A phenylalanine on the C-terminal helix, beside an N-terminal loop, marks the binding site on this four helix bundle protein from Mucilaginibacter. The binder is an antibody Fv.

Target: MLKHNFRQFRIWTDSVDLSREVYLLTQKFSTEHRFGISSQLYRAAVSIPSNIAEGSARKSEKDFAHFLSISLGSAFELETQLIIAKQCNLATDADYDNLLNKVEVLQKQIKSFLYTISQ

Starting design: VH: EVQLVQSGAEVKKPGASVKVSCKASGYTYTDYIIHWVRQAPGQGLEWIGGILVSLGKTKYRQKFQGRVTMTADTSTSTVYMELSSLRSEDTAVYYCAREAVTAENGILLDEIDVWGQGTLVTVSS VL: DVQVTQSPSSLSASVGDRVTITCRSSQSIENDDGFNRLSWYLHKPGKAPQLLIYEASNRRSGVPDRFSGSGSGTDFTLTISSLQPEDFATYYCMQYLEWPFTFGQGTKVEIK

The predicted pose of the binder on its target:
Amino acid sequence: MLKHNFRQFRIWTDSVDLSREVYLLTQKFSTEHRFGISSQLYRAAVSIPSNIAEGSARKSEKDFAHFLSISLGSAFELETQLIIAKQCNLATDADYDNLLNKVEVLQKQIKSFLYTISQ
Amino acid sequence: EVQLVQSGAEVKKPGASVKVSCKASGYTYTDYIIHWVRQAPGQGLEWIGGILVSLGKTKYRQKFQGRVTMTADTSTSTVYMELSSLRSEDTAVYYCAREAVTAENGILLDEIDVWGQGTLVTVSS
Amino acid sequence: DVQVTQSPSSLSASVGDRVTITCRSSQSIENDDGFNRLSWYLHKPGKAPQLLIYEASNRRSGVPDRFSGSGSGTDFTLTISSLQPEDFATYYCMQYLEWPFTFGQGTKVEIK
Repeated sequence: MLKHNFRQFRIWTDSVDLSREVYLLTQKFSTEHRFGISSQLYRAAVSIPSNIAEGSARKSEKDFAHFLSISLGSAFELETQLIIAKQCNLATDADYDNLLNKVEVLQKQIKSFLYTISQ
Repeated sequence: EVQLVQSGAEVKKPGASVKVSCKASGYTYTDYIIHWVRQAPGQGLEWIGGILVSLGKTKYRQKFQGRVTMTADTSTSTVYMELSSLRSEDTAVYYCAREAVTAENGILLDEIDVWGQGTLVTVSS
Repeated sequence: DVQVTQSPSSLSASVGDRVTITCRSSQSIENDDGFNRLSWYLHKPGKAPQLLIYEASNRRSGVPDRFSGSGSGTDFTLTISSLQPEDFATYYCMQYLEWPFTFGQGTKVEIK
């Protein structure tokens, strides 16, 4: 039984938009990175909203919390990969700094939601 | 702009119940919490409980457990607090307040950020 | 539950005075990320509480810079550097580390 409309969660909406922004960032990289860091960045980004949505379909809050934790882990992975890409000068610092800030905000949002359902 | 508008003042007799509504506007998401806080005459602020709107998950302060029920209607963006078996000491102004993680000028806010105008509940014989 | 105690319960002051209010919690209210989950509110009769300070020391947008918060762990302070006529009100600290959220008993700041 589905009890959640995940499209009404801000954490889902923001993470979908973040995935779009990560995709746009990777389009600035040279094609030699297409199957390397560009692919890893996009996969990590898409995993965030994917796990929120999957968790919302689970019957128990414990299972939902598990998927939110996986989503948070994907957000940490994305942060790490963005830092690596920045240190490799694959796009402008402004591009990376904006996305890094948005990832950090999203991590806090997911943590807050996870804390609330664990209460 | 996010606003919380509460239902109007209520006068009740001891033993009755009251149901106060709190309607949110200017915010379309459901992953926020509505807290309820009251202030009795001459007293400080007192937290009653909270509800995570998306899941309907509630937690109440121990002293209200068994007398308070909080519910949410996501289709109308309205949260309700019902307090039963009213006593004269339940006379108070009842506030709803929103807690959400937001970003404002690049600064993360994770606190109660919006309050309703308050609802006076008077319990008298 | 985490208890929060304010001092003083009331004080009389004049416009221009420096006012200090303290708040003590029964246990540390610092979260896992190192943020102290203490807020300060201003409350006037007939109005909703107004957030002044969050995370112990951060001023909410639009709050005058005469308001400042400090402290960590269990001991916290709100300072009003130069009282204005609109500052006569009751002030509350609140811990929001964990449910149930708890308020101090309040400090009423009155005109001398």

All structures and outcomes here are computed predictions, and none has been checked by experiment. Numbering is sequential along each chain. Binder residues carry VH or VL, and unprefixed residues are the target's. Each variant is built on and compared with the incumbent, the best design so far.

## Variant 1: VL 35

VL F35D replaces a CDR-L1 phenylalanine that has no stable target contact. For this change, predicted binding is higher, and the variant becomes the incumbent. VL Asp35 only grazes Lys108, while VH Lys57 gains contact with Gln119. A carboxylate near lysine probably helps electrostatically.

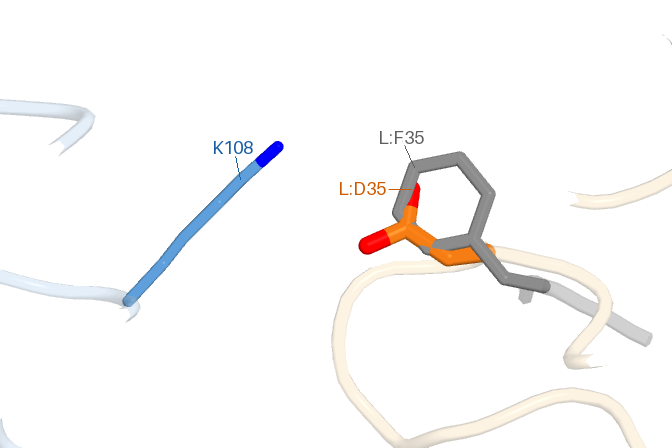
VL F35D beside Lys108, with the old side chain gray, the new one orange and the target blue. These views use one predicted model apiece and draw its polar contacts as dashes; some don't hold up in repeat predictions, and the text doesn't count them.

## Variant 2: VH 29 and 31

VH Y29S/D31Y alters CDR-H1. VH Tyr29 lies against Gln8, Phe9, Arg10 and Thr13. VH Asp31 contacts Phe9, Arg10 and Phe113 and hydrogen bonds to the backbone of Arg10 and Ile11. If tested, this variant is expected to come out far behind the incumbent. It has no reliable modelled placement. Losing either the ring or the hydrogen bonds could be responsible.

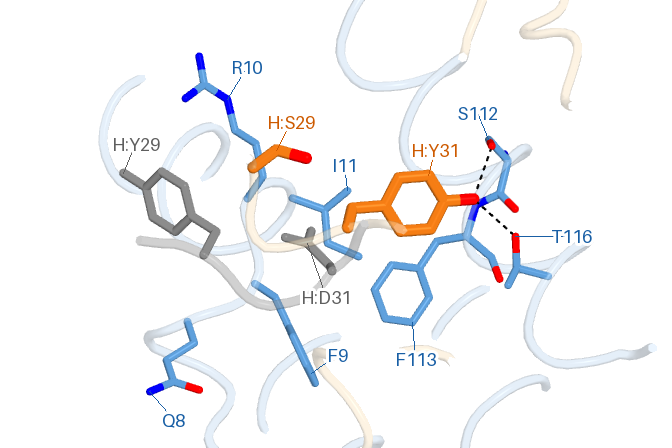
VH Y29S/D31Y with Gln8, Phe9, Arg10, Ile11 and Phe113.

## Variant 3: VH 103

VH A103F enlarges a CDR-H3 alanine that makes no consistent contact in the incumbent. Following this change, the Fv is predicted to bind more weakly. The ring rests on Val105, an added contact that does not explain the decline.

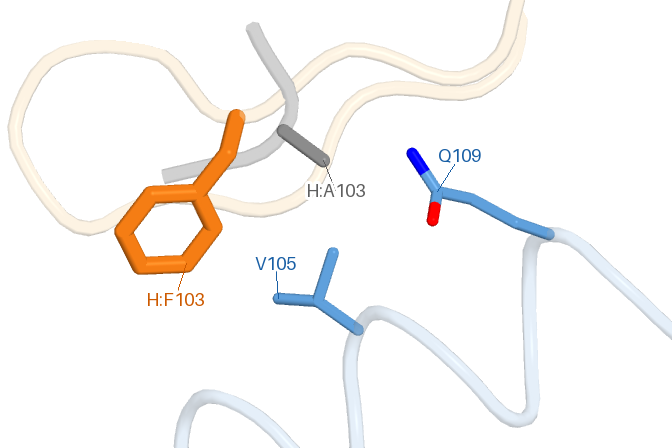
VH A103F with Val105 and Gln109.

## Variant 4: VH 31 and 109

VH D31L/L109S replaces the aspartate bonded to Arg10 and Ile11, plus a leucine that brushes Gln109. The variant's predicted affinity sinks far below the incumbent's. No dependable complex emerges. Leucine resembles aspartate in shape, but its side chain cannot accept hydrogen bonds, a plausible cause although VH L109S may contribute.

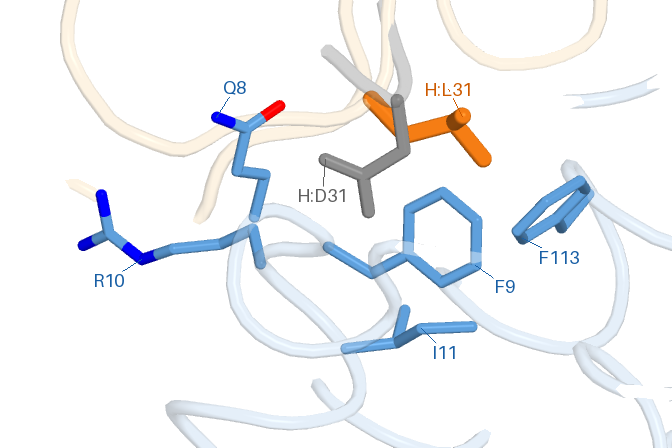
VH D31L with Phe9, Arg10, Ile11 and Phe113.

## Variant 5: VH 31 and 54

VH D31V/S54W changes the same aspartate and a CDR-H2 serine that sits against Phe9. If these changes are made, binding is expected to be much poorer. The docking is too uncertain to assign contacts. Valine cannot supply the carboxylate's hydrogen bonds, and tryptophan may crowd Phe9.

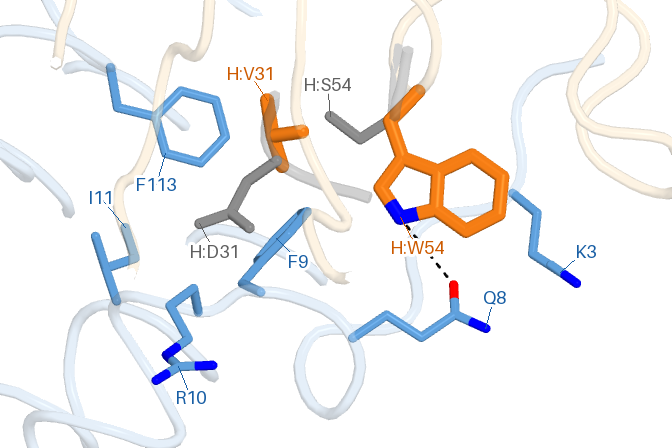
VH D31V/S54W with Phe9, Arg10, Ile11 and Phe113.

## Variant 6: VH 59 and VL 35

VH K59L/VL D35E alters residues in light contact with Gln119 and Lys108, respectively. Swapped into the incumbent, the pair impairs predicted binding. Neither new residue holds a contact. VH Val101 gains Ser112 and Phe113, but VH Tyr29 leaves Thr13, and VH Asp31 loses Phe113 and its bond to Ile11. A looser CDR-H1 may be the cost, though which change causes it is unclear.

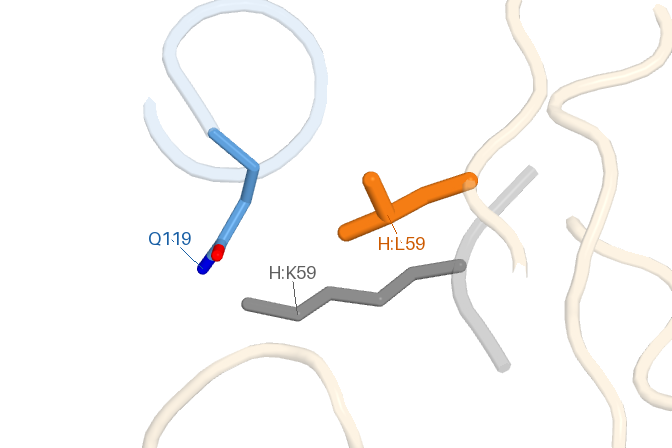
VH K59L with Gln119.

## Variant 7: VH 33 and 101

VH I33V/V101F trims an isoleucine resting on Thr116 and enlarges a valine that skims Arg10. For this pair, computed binding is higher, and both changes are carried forward. VH Phe101 lies against Ser112, Phe113 and Thr116 and makes a backbone hydrogen bond to Gln109, while VH Val33 only just reaches Thr116. VL Trp99 gains a backbone bond to Gln119, and VH Tyr29 loses Thr13. The ring probably covers the helix more fully, perhaps using room left by the trimming, but the two effects are not separated.

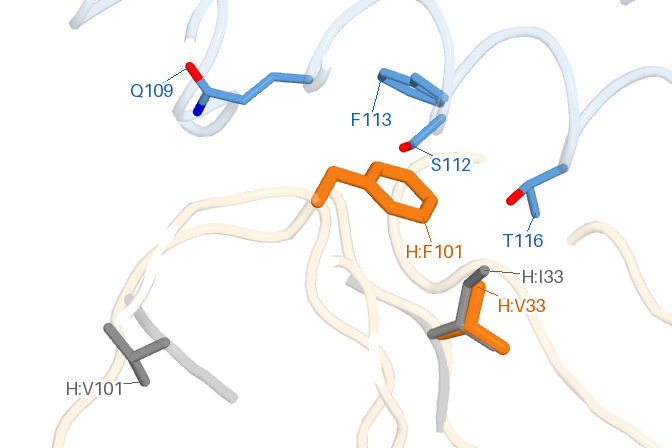
VH I33V/V101F with Gln109, Ser112, Phe113 and Thr116, the old binder overlaid on the new pose.

## Variant 8: VH 30 and 108

VH T30Y/L108P replaces a threonine that touches Gln8 and pairs with its backbone, and a leucine lying along Lys108. If tested, the variant is expected to finish about level with the incumbent, which stays. VH Tyr30 keeps the backbone bond and adds Asn5 and Phe9, while VH Pro108 disengages. VH Glu104 forms a salt bridge to Arg10 and VH Leu109 meets Lys108, but VH Phe101 loses its Gln109 bond. Gains and losses may cancel.

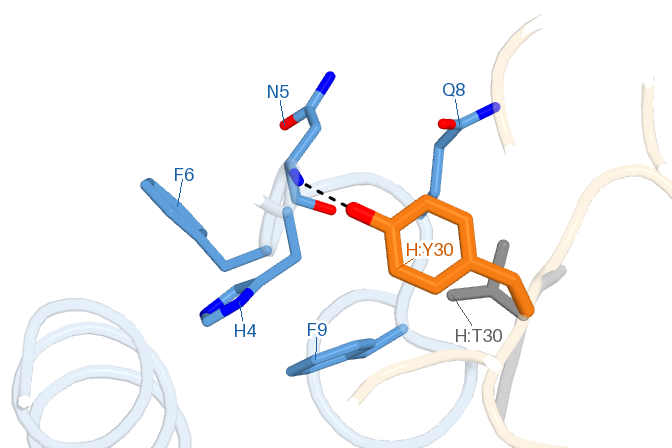
VH T30Y with Asn5, Gln8 and Phe9.

## Variant 9: VH 52

VH L52G removes a CDR-H2 side chain seated on Phe113 and Thr116. Following this change, the Fv is predicted to bind far more weakly. Glycine holds neither contact, and VL Trp99 loses its Gln119 bond. Gains elsewhere, including VH Val33 against Thr116 and a salt bridge from VL Asp35 to Lys108, do not compensate. The likely cause is a cavity in the central hydrophobic patch.

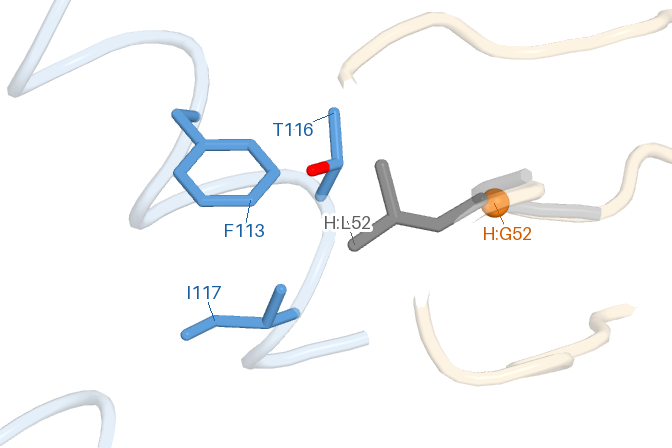
VH L52G with Phe113, Thr116 and Ile117.

## Variant 10: VH 30 and 101

VH T30Q/F101Y changes the threonine at Gln8 and adds a hydroxyl to the ring covering Ser112, Phe113 and Thr116. The variant's modelled affinity falls below the incumbent's. VH Gln30 preserves both Gln8 interactions, whereas VH Tyr101 touches only Gln109. The hydroxyl may fit poorly in the ring's former seat, though it is not tested alone.

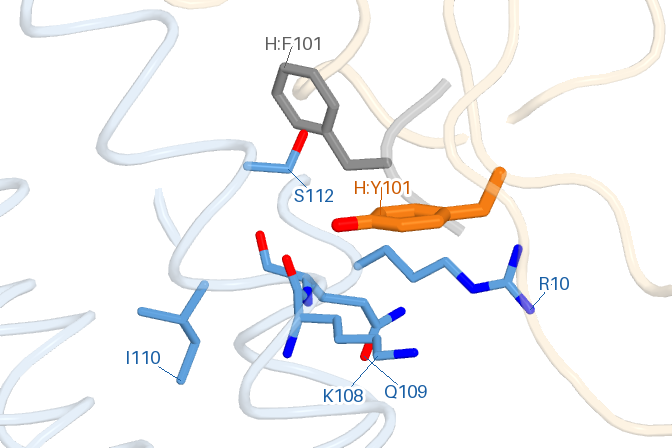
VH F101Y with Arg10, Gln109 and Ser112, the old binder overlaid on the new pose.

## Variant 11: VH 29 and VL 32

VH Y29R/VL D32E replaces the tyrosine against Gln8, Phe9 and Arg10 and lengthens an aspartate with no regular partner. If these changes are made, binding is expected to be far poorer. VH Arg29 keeps Gln8 and Arg10 but loses Phe9, and VH Thr30 loses its packing against Gln8. VL Glu32 remains free. Repulsion between the two closely placed arginines is a likely reason.

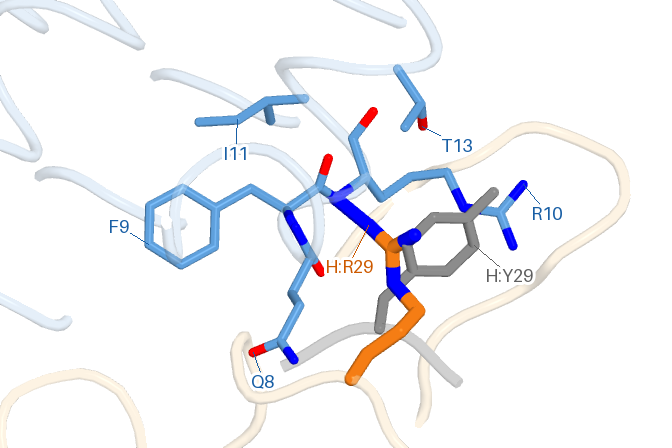
VH Y29R with Gln8, Phe9, Arg10 and Thr13.

## Variant 12: VH 104 and VL 32

VH E104D/VL D32E exchanges two acidic residues, neither in lasting contact with the target. Swapped into the incumbent, the pair leaves predicted binding about the same and is not kept. VH Asp104 forms a salt bridge with Arg10, perhaps offset by loss of the bond from VH Phe101 to Gln109.

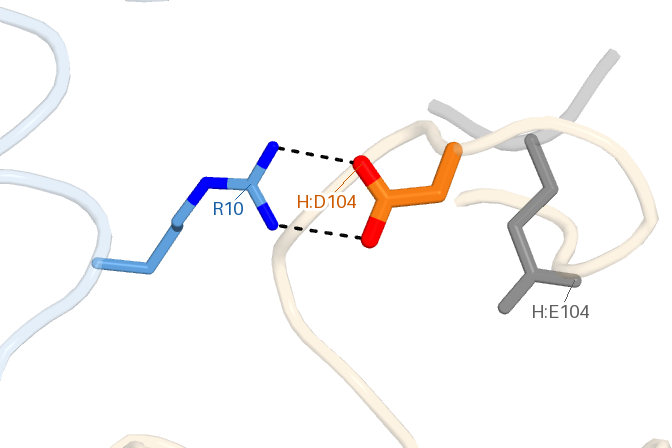
VH E104D with Arg10.

## Variant 13: VH 55 and 111

VH L55D/E111T replaces a leucine resting on Phe64 and Ile117 and a glutamate without stable contacts. For this pair, predicted binding is higher, and the variant becomes the incumbent. Neither new residue engages the target consistently. VL Asp35 forms a salt bridge with Lys108, and VL Asp33 settles against the same lysine. VL Trp99 shifts its backbone bond from Gln119 to Tyr115, and VH Lys57 loses its bond to Ile117. The benefit may be indirect, through better seating of VL, and cannot be assigned to either change.

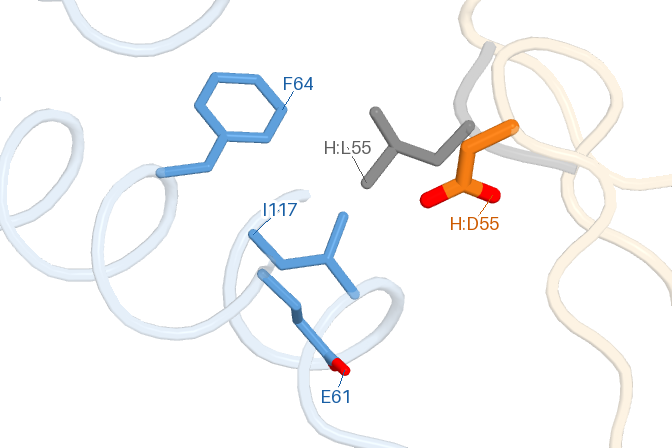
VH L55D with Glu61, Phe64 and Ile117.

## Variant 14: VL 35

VL D35N turns the carboxylate paired with Lys108 into an amide. If tested, it is expected to land far behind the incumbent. The salt bridge disappears, VL Asp33 shifts its packing from Lys108 to Lys111, and the contacts of VH Lys57 rearrange. Because asparagine is nearly the size of aspartate, charge is the likely difference. Reach may matter too, since glutamate holds no contact here in variant 6.

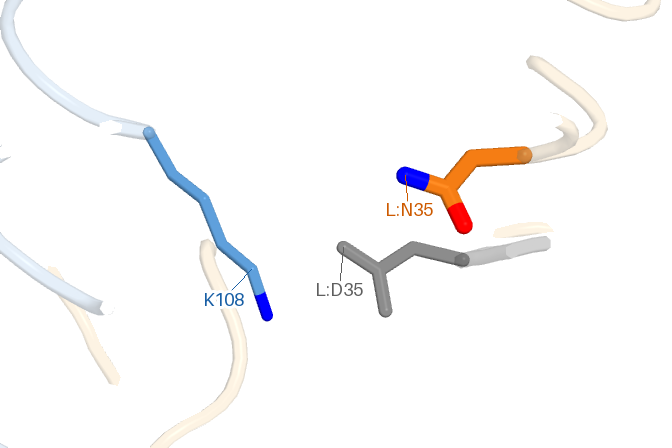
VL D35N with Lys108.

## Variant 15: VH 31 and 101

VH D31V/F101T replaces the aspartate bonded to Arg10 and Ile11 and the ring over Ser112, Phe113 and Thr116. Following these changes, the Fv is predicted to bind much more weakly. Its position on the target is unresolved. Short, branched side chains probably reproduce neither the carboxylate's bonds nor the ring's coverage.

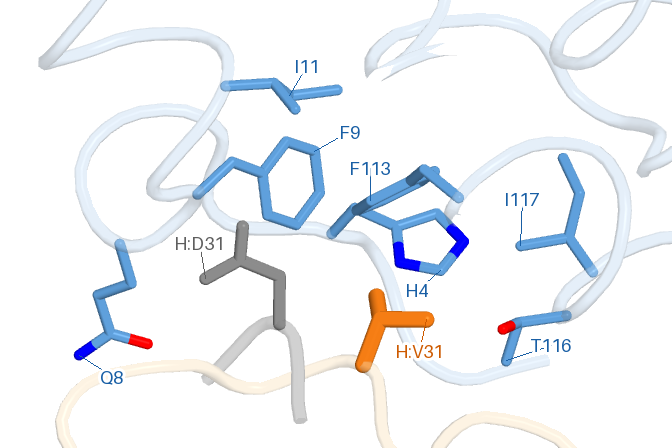
VH D31V with Gln8, Phe9, Ile11 and Phe113.

## Variant 16: VL 32

VL D32E alone lengthens an aspartate that has no persistent contact. The variant's predicted affinity stays about level with the incumbent's, and the change is not kept. Glutamate also finds no partner. This tolerance, though seen in a later incumbent, points to VH Y29R as the source of the drop in variant 11.

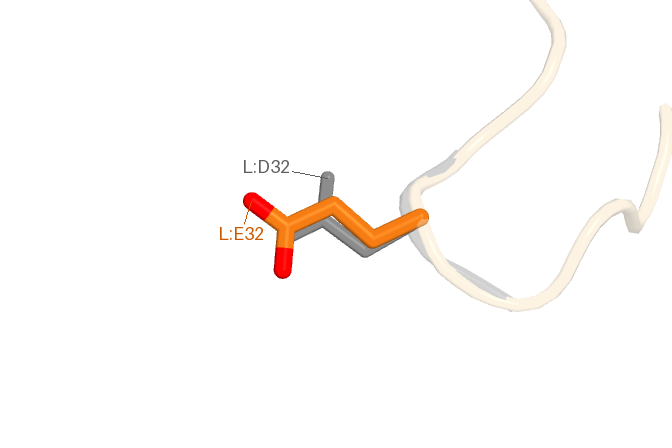
VL D32E, with no target residue near enough to draw.

## The resulting design

Variant 13 ranks best overall, carrying VH I33V/L55D/V101F/E111T and VL F35D. Its interface is confidently modelled, and its predicted binding is far better than the starting design's.

Final design: VH: EVQLVQSGAEVKKPGASVKVSCKASGYTYTDYVIHWVRQAPGQGLEWIGGILVSDGKTKYRQKFQGRVTMTADTSTSTVYMELSSLRSEDTAVYYCAREAFTAENGILLDTIDVWGQGTLVTVSS VL: DVQVTQSPSSLSASVGDRVTITCRSSQSIENDDGDNRLSWYLHKPGKAPQLLIYEASNRRSGVPDRFSGSGSGTDFTLTISSLQPEDFATYYCMQYLEWPFTFGQGTKVEIK

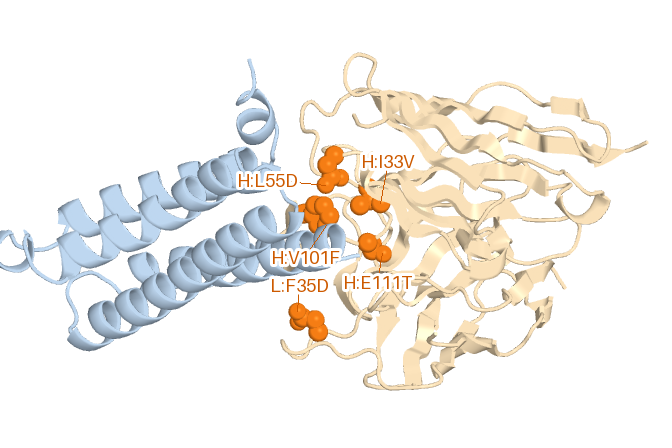
The final complex, target pale blue and binder pale orange, with side chains that differ from the start as orange spheres.

## What the target wants

At the centre, the predictions favor hydrophobic cover for Phe113 and Thr116, supplied by VH Leu52 and by VH Phe101 in combination with VH Val33. Along Gln8 to Ile11, they favor an aromatic ring at VH 29 and aspartate at VH 31 to accept backbone hydrogen bonds. Every variant lacking that aspartate ranks far lower, although each carries a second change. VH 30 bonds through its backbone and appears less particular.

At the edges, the predictions favor complementary charge, most clearly VL Asp35 at Lys108. VL Asp33 pairs with Lys111, VH Lys57 pairs with Glu61, and VL Trp99 covers Tyr115, Thr116 and Gln119, though these three are never varied.

The clearest things to avoid are removing the side chain at VH 52, neutralizing VL 35 and placing phenylalanine at VH 103. Paired changes also argue against positive charge beside Arg10 and against tyrosine or threonine at VH 101.